Editing a minibinder against a sigma-70 region 4 domain

The binder covers a mostly helical surface of Sigma-70 region 4 type 2 from Haliscomenobacter hydrossis, where nonpolar side chains lie among polar and charged ones.

Target sequence: MINHFRRGKAQPQSDDLSLASELPGEAFDPATQQMVEYVQELIKTSLSEEDQLIMRLRAIEDYTYQEIADIMGMPIDTVSTRIHRARRILRNKI

Starting binder, 86 residues: SIIIIIIITLLKNMPIETLRRIIRRLERRQGEKDPITVAARAILRRRERRGDDEANGYDDKALLKLLMLLVDIAEDEEEEEEEEEQ

Modelled complex:
């Protein structure tokens, strides 16, 4: 029986970067609302779901790189590389 | 940069209570003298002088999340260079 490769199946937490579902109602003016929706859609289409979760953990939840590595089950160097790549992708597309 | 423009636009248009919360986070994470923190405080002062007291029935959690993500992206360039030079 092989069960030492369960890392890929164990999702740590919610895997939903649900910025759109958490938007303030219709309080913003249309131009600002469109800007918010543009950025959220760009995140969804430009990053994998895994990288979106990593970015949420880092930028929003303020986890350290080591904590993210433990949560995601990947080497800390991989976490660092993926974060910097994701940031560059978003900077270049926005 | 376009990211900075988006950040400033959000700061100008968000509810004033949310702006106060964001400024506190910026001060702790970025520092009081960071250009984004300084800009946010200036925007708050202008809005307070105008008597901007309209309260929106809204959830500010998503806006905080988005803004902190954008701030993180905007600052990455300088730290990315230092980190790679290790």
């Amino acid at each position: 029986m092989i069960n030492h490769f369960r890392r890929g199946k164990a999702q740590p937490q919610s895997d939903d970067l649900s910025l759109a579902s958490e938007l303030p109602g219709e309080a913003f003016d249309p131009a600002t609302q469109q800007m918010v929706e543009y950025v959220q859609e760009l995140i969804k289409t430009s990053l994998s779901e895994e990288d979106q979760l990593i970015m949420r953990l880092r930028a929003i939840e303020d986890y350290t790189y080591q904590e993210i590595a433990d949560i995601m089950g990947m080497p800390i160097d991989t976490v660092s590389t993926r974060i910097h790549r994701a940031r560059r992708i978003l900077r270049n597309k926005i | 940069s376009i990211i900075i423009i988006i950040i400033i636009t959000l700061l100008k248009n968000m509810p004033i209570e949310t702006l106060r919360r964001i400024i506190r986070r910026l001060e702790r994470r970025q520092g009081e003298k960071d250009p984004i923190t300084v800009a946010a405080r200036a925007i708050l002062r202008r809005r307070e002088r105008r008597g901007d007291d309209e309260a929106n029935g809204y959830d500010d959690k998503a806006l905080l999340k988005l803004l902190m993500l954008l701030v993180d992206i905007a600052e990455d360039e300088e730290e990315e260079e230092e980190e790679e030079e290790q």

Every structure and binding effect described here is predicted by computation, not measured. Each trial edits the baseline, the best binder so far, and is compared with it.

1. Q: What does I6L/R29N/L69E do to the starting binder? A: The predicted effect is strongly negative, and the baseline stands. No reliable bound arrangement emerges. In the baseline, binder Ile6 rests against target Met35 and Val39, binder Arg29 hydrogen-bonds to the backbone of target Ala59, and binder Leu69 sits against target Ile43, Met55 and Ala59. Burying a glutamate in that nonpolar patch is a plausible cause, although the edits cannot be separated.

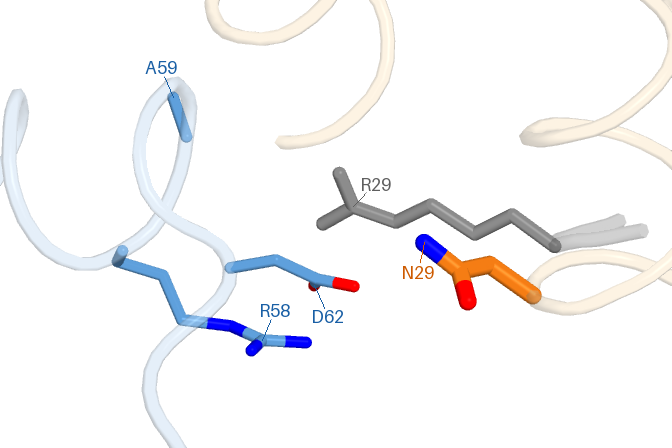
R29N near target Arg58, Ala59 and Asp62, with the old side chain gray, the new one orange and target residues blue. Only one of the repeated predictions is pictured each time, with dashes for its possible hydrogen bonds; some don't hold up in repeat predictions, and the text doesn't count them.

2. Q: How does N13Q/N56Y/L63H fare? A: The modelled interaction gets stronger, making this the baseline. In binder helix 1, Asn13 only grazes the target, whereas the longer Gln13 hydrogen-bonds to target Thr32. In helix 4, His63 keeps leucine's contact with target Phe28, reaches Val36 and hydrogen-bonds to Gln33. Binder position 56 makes no lasting contact either way. The binder moves, its Arg28 forming a salt bridge with target Asp62. The added polar bonds may explain the gain, but no edit is isolated.

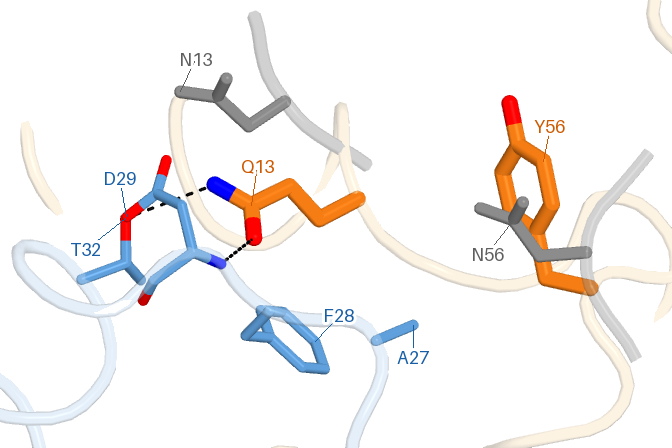
N13Q/N56Y with target Ala27, Phe28, Asp29 and Thr32.

3. Q: What follows from R21K, in binder helix 2? A: It is predicted to be harmless but brings no gain, so it is not kept. Neither side chain engages the target steadily, and the positive charge is preserved. The binder resettles and its Arg29 loses the bond to target Ala59's backbone, at no evident cost.

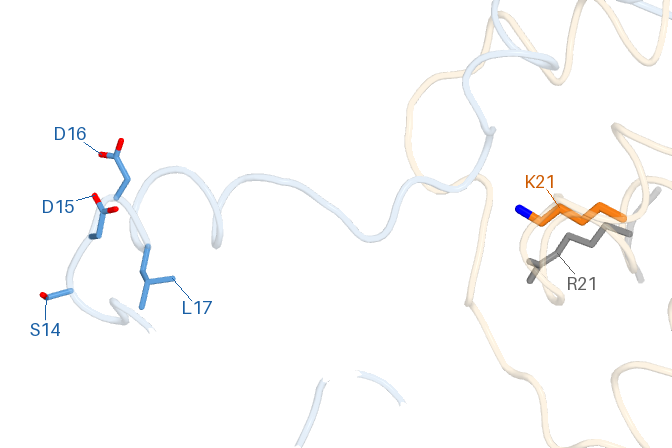
R21K with target Ser14, Asp15, Asp16 and Leu17.

4. Q: What about R21Q/L64F/E77Q? A: The modelled interaction gets weaker, and the baseline stays. Binder positions 21 and 64 remain off the interface, and Gln77 touches target Arg91 as Glu77 does. Removing a negative charge beside that arginine could matter. So could the accompanying movement, which takes binder Arg25 off target Ile60.

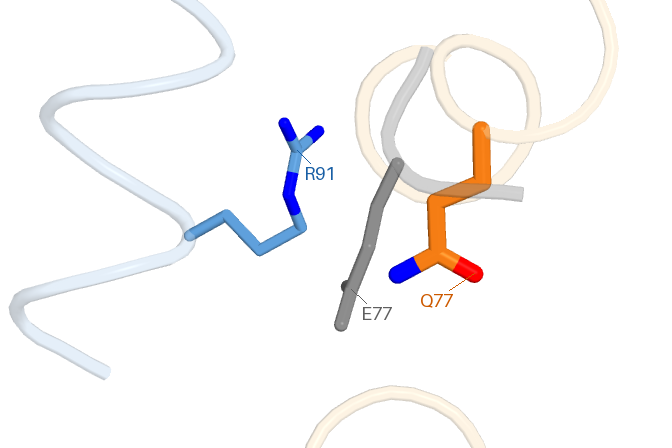
E77Q beside target Arg91.

5. Q: How does K65E/D72N, in helix 4, affect the design? A: The predicted effect is positive, and both edits carry forward. Binder Glu65 retains lysine's contact with target Ile60 and adds a salt bridge to target Arg56. Binder Asn72 stays against target Ala59, trading aspartate's salt bridge with target Arg87 for a side-chain hydrogen bond. Matching the charge of Arg56 is an attractive explanation, though the edits arrive together and the binder also shifts.

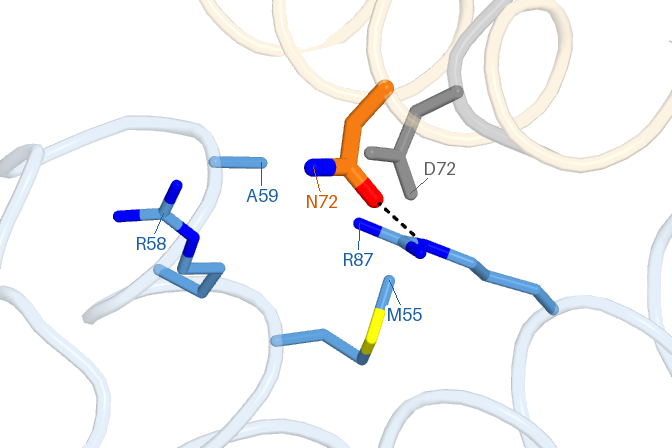
D72N among target Met55, Arg58, Ala59 and Arg87.

6. Q: What happens with I73L, in the same helix? A: This edit is predicted to be helpful and joins the baseline. Binder Ile73 lies against target Leu90 and Arg91. Leu73 keeps Leu90, leans on Arg87 and hydrogen-bonds through its backbone to Arg91, while binder Ile2 gains contact with target Ile94. The two side chains are equally large and nonpolar, so shape probably matters: leucine branches farther from the backbone and also suits a helix better.

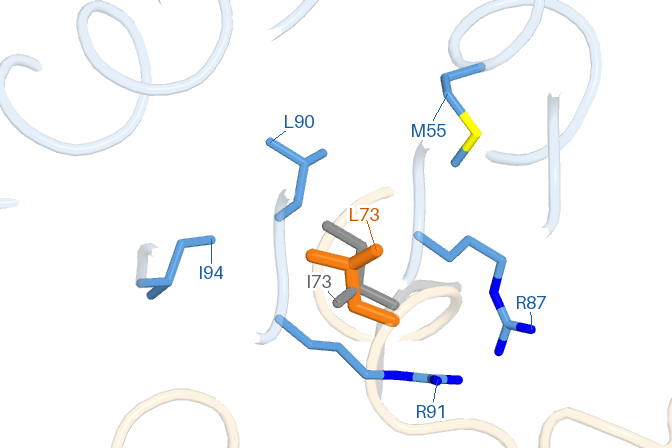
I73L among target Met55, Arg87, Leu90, Arg91 and Ile94.

7. Q: What is the effect of T18D/E80D? A: The pair is predicted to be harmful and is dropped. Neither binder position, in helix 2 or the acidic tail, has a persistent target contact before or after. The contacts do not explain the result.

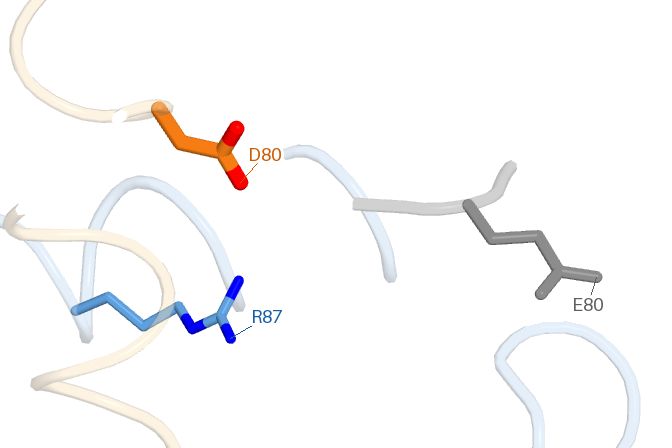
E80D near target Arg87, with the old binder laid onto the new pose.

8. Q: Where does D59A/L69Q lead? A: The predicted effect is negative, leaving the baseline in place. Binder Ala59, in a loop, only brushes target Ala20 and Ser21, where aspartate has no stable partner. Binder Gln69 keeps leucine's contact with target Met55 but exchanges Ile43 for the target's Ala59. The binder moves, and its Ile2 and Ile3 leave target Ile94. A polar amide may suit the nonpolar patch poorly, but this pair cannot establish that.

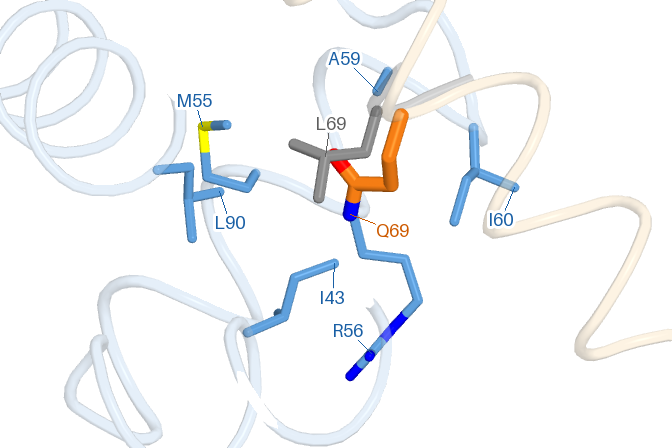
L69Q among target Ile43, Met55, Arg56, Ala59, Ile60 and Leu90.

9. Q: What does R29K/L66E do? A: The modelled interaction gets much weaker, and the baseline is retained. The binder no longer has a dependable placement. In the baseline, its Arg29 forms a salt bridge with target Asp62, and its Leu66 covers target Val36 and Val39. Lysine keeps the charge at 29, whereas glutamate at 66 would face valines that cannot replace its surrounding water. That makes L66E the likelier cause, though it is not tested alone.

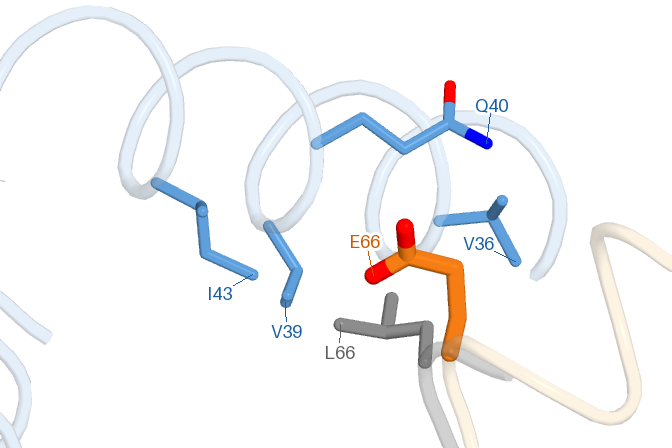
L66E with target Val36, Val39, Gln40 and Ile43.

10. Q: How does E75F/E77L/E82D, in the binder's tail, compare? A: It is predicted to be harmful and is not adopted. Binder Phe75 preserves glutamate's backbone hydrogen bond to target Arg87, but Leu77 loses target Arg91 and Asp82 loses target Tyr65. The tail also sheds negative charge beside an arginine-rich helix, which may contribute.

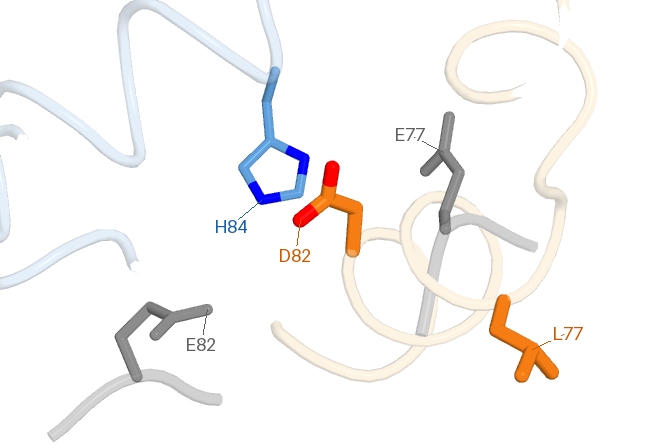
E82D/E77L near target His84, with the old binder laid onto the new pose.

11. Q: And E75Y/E79D? A: The modelled interaction gets weaker, so the baseline holds. Binder Tyr75 keeps the backbone bond to target Arg87, and position 79 stays unengaged. Binder Glu77 even gains a salt bridge to target Arg58, while the bond to target Ala59's backbone passes from binder Arg25 to Arg29. These contacts offer no clear cause. Both trials with an aromatic at 75 lose ground, but both include other edits.

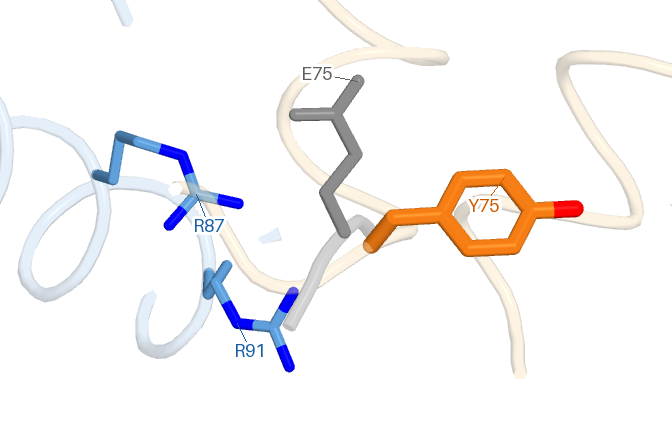
E75Y near target Arg87 and Arg91.

12. Q: What does L69Q do by itself? A: Its predicted effect is negative, and leucine stays. Binder Gln69 still touches target Ile43 and Met55 and adds Ala59, while the binder shifts and its Met68 leaves target Ile60. Touching the same residues is evidently not enough: the amide probably pays for leaving water without finding a hydrogen-bond partner.

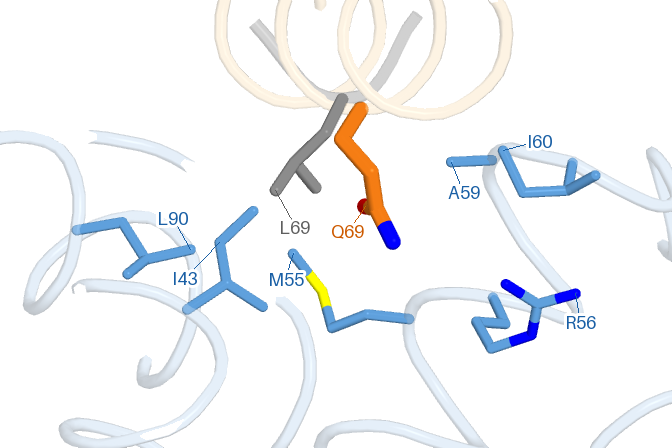
L69Q alone, with target Ile43, Met55, Ala59 and Ile60.

13. Q: What results from I6M/L69Q? A: The predicted effect is neutral, and the baseline is unchanged. Binder Met6 keeps isoleucine's contact with target Met35 and extends to Ile94, which binder Ile2 and Ile3 vacate. Binder Gln69 touches target Ile43 and Ala59 but loses Met55. As the binder moves, its Leu10 meets target Met35. Since L69Q alone is unfavorable, the longer, flexible methionine appears to offset it. Its effect alongside Leu69 is untested.

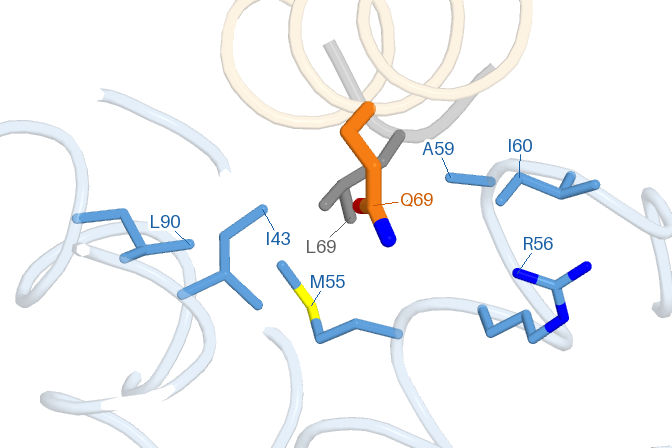
L69Q, here paired with I6M, near target Ile43, Met55 and Ala59.

14. Q: How does I3M/N72S/E82D perform? A: The predicted effect is strongly negative, and none of it is kept. Binder Ile3 rests on target Arg91 and Ile94, whereas Met3 only skims Ile94. Binder Ser72 retains asparagine's contact with target Ala59 and its hydrogen bonding to Arg87. Binder Asp82 loses target Tyr65, and binder Arg29 comes near the like-charged target Arg87. Poorer nonpolar contact at position 3 is a reasonable suspect, without proof.

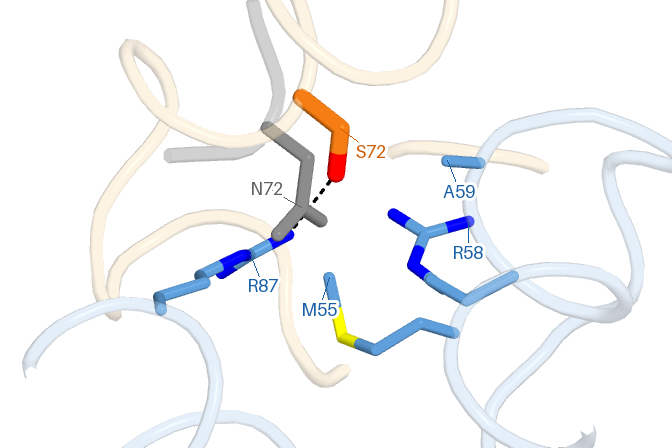
N72S among target Met55, Arg58, Ala59 and Arg87.

15. Q: What comes of Y56R/E82A? A: The modelled interaction stays about as strong, so the baseline remains. Binder Tyr56, which in the current baseline lies against target Gly25, becomes an arginine that only grazes target Leu23 and Glu26. Binder Ala82 gives up target Tyr65. Both contacts seem dispensable, which suggests that losing Tyr65 does not by itself explain trials 10 and 14.

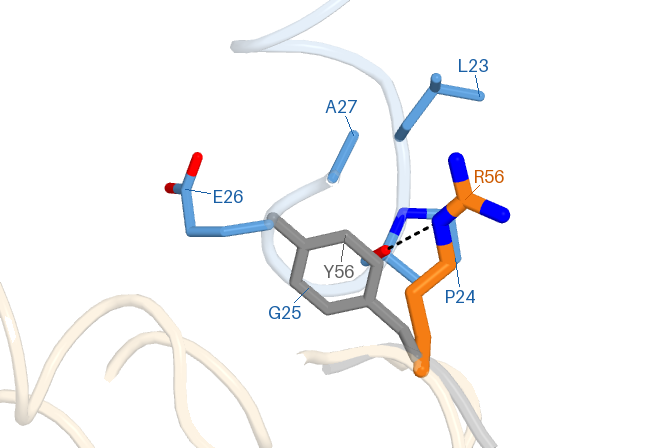
Y56R beside the target loop from Leu23 to Ala27, with the old binder laid onto the new pose.

16. Q: What does L73D/E85S do? A: It is predicted to be very harmful and is discarded. Binder Asp73 loses leucine's contact with target Leu90 and the backbone bond to Arg91, keeping only a faint touch on Arg87. Binder Ser85 gives up glutamate's marginal contact with target Ile76. The binder shifts, and its Ile3 leaves target Ile94. L73D is the probable cause: despite the nearby arginines, this site seems to need a nonpolar side chain.

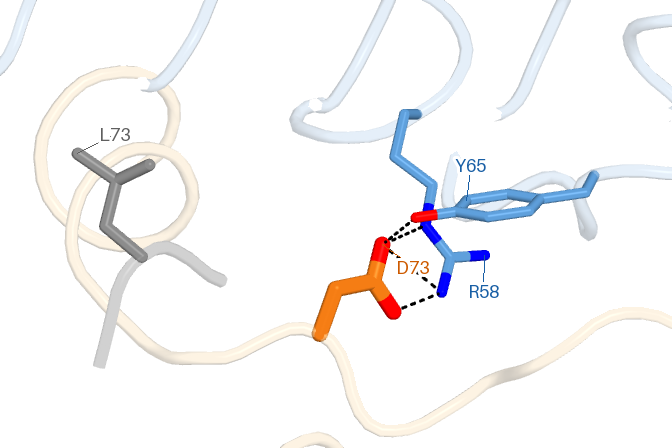
L73D with target Arg58 and Tyr65, with the old binder laid onto the new pose.

The best design comes from trial 6 and carries N13Q/N56Y/L63H/K65E/D72N/I73L. Its modelled interaction is much stronger than the starting binder's, and its interface is predicted with confidence.

Final binder: SIIIIIIITLLKQMPIETLRRIIRRLERRQGEKDPITVAARAILRRRERRGDDEAYGYDDKAHLELLMLLVNLAEDEEEEEEEEEQ

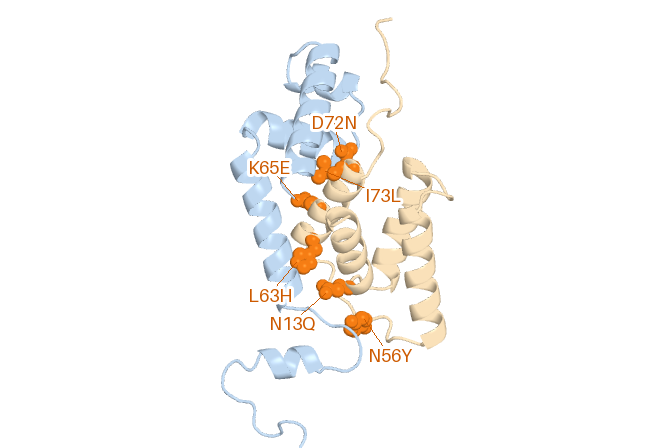
The whole final complex, with the target pale blue, the binder pale orange and side chains that differ from the start as orange spheres.

The predictions favor a nonpolar core along binder helix 4: Leu66 on target Val36 and Val39, Leu69 on Ile43 and Met55, and Leu73 on Leu90 and Arg87. Single edits support leucine over glutamine at 69 and over isoleucine at 73. Helix 1 extends this core, with binder Ile2 and Ile3 at target Ile94 and a nonpolar residue at position 6 against target Met35.

Around the core, the predictions favor matched polar groups, although this evidence comes from combined edits. Binder His63 bonds to target Gln33, binder Glu65 pairs with target Arg56, and binder Asn72 bonds to target Arg87. In helix 2, binder Arg25 bonds to the backbone of target Ala59 and Ile60, and Arg29 pairs with target Asp62.

Above all, the predictions argue against acidic side chains at binder positions 66, 69 and 73, since every design carrying one fares far worse. More tentatively, they disfavor methionine at 3 and replacing the glutamates at 75 and 77, beside the target's arginines.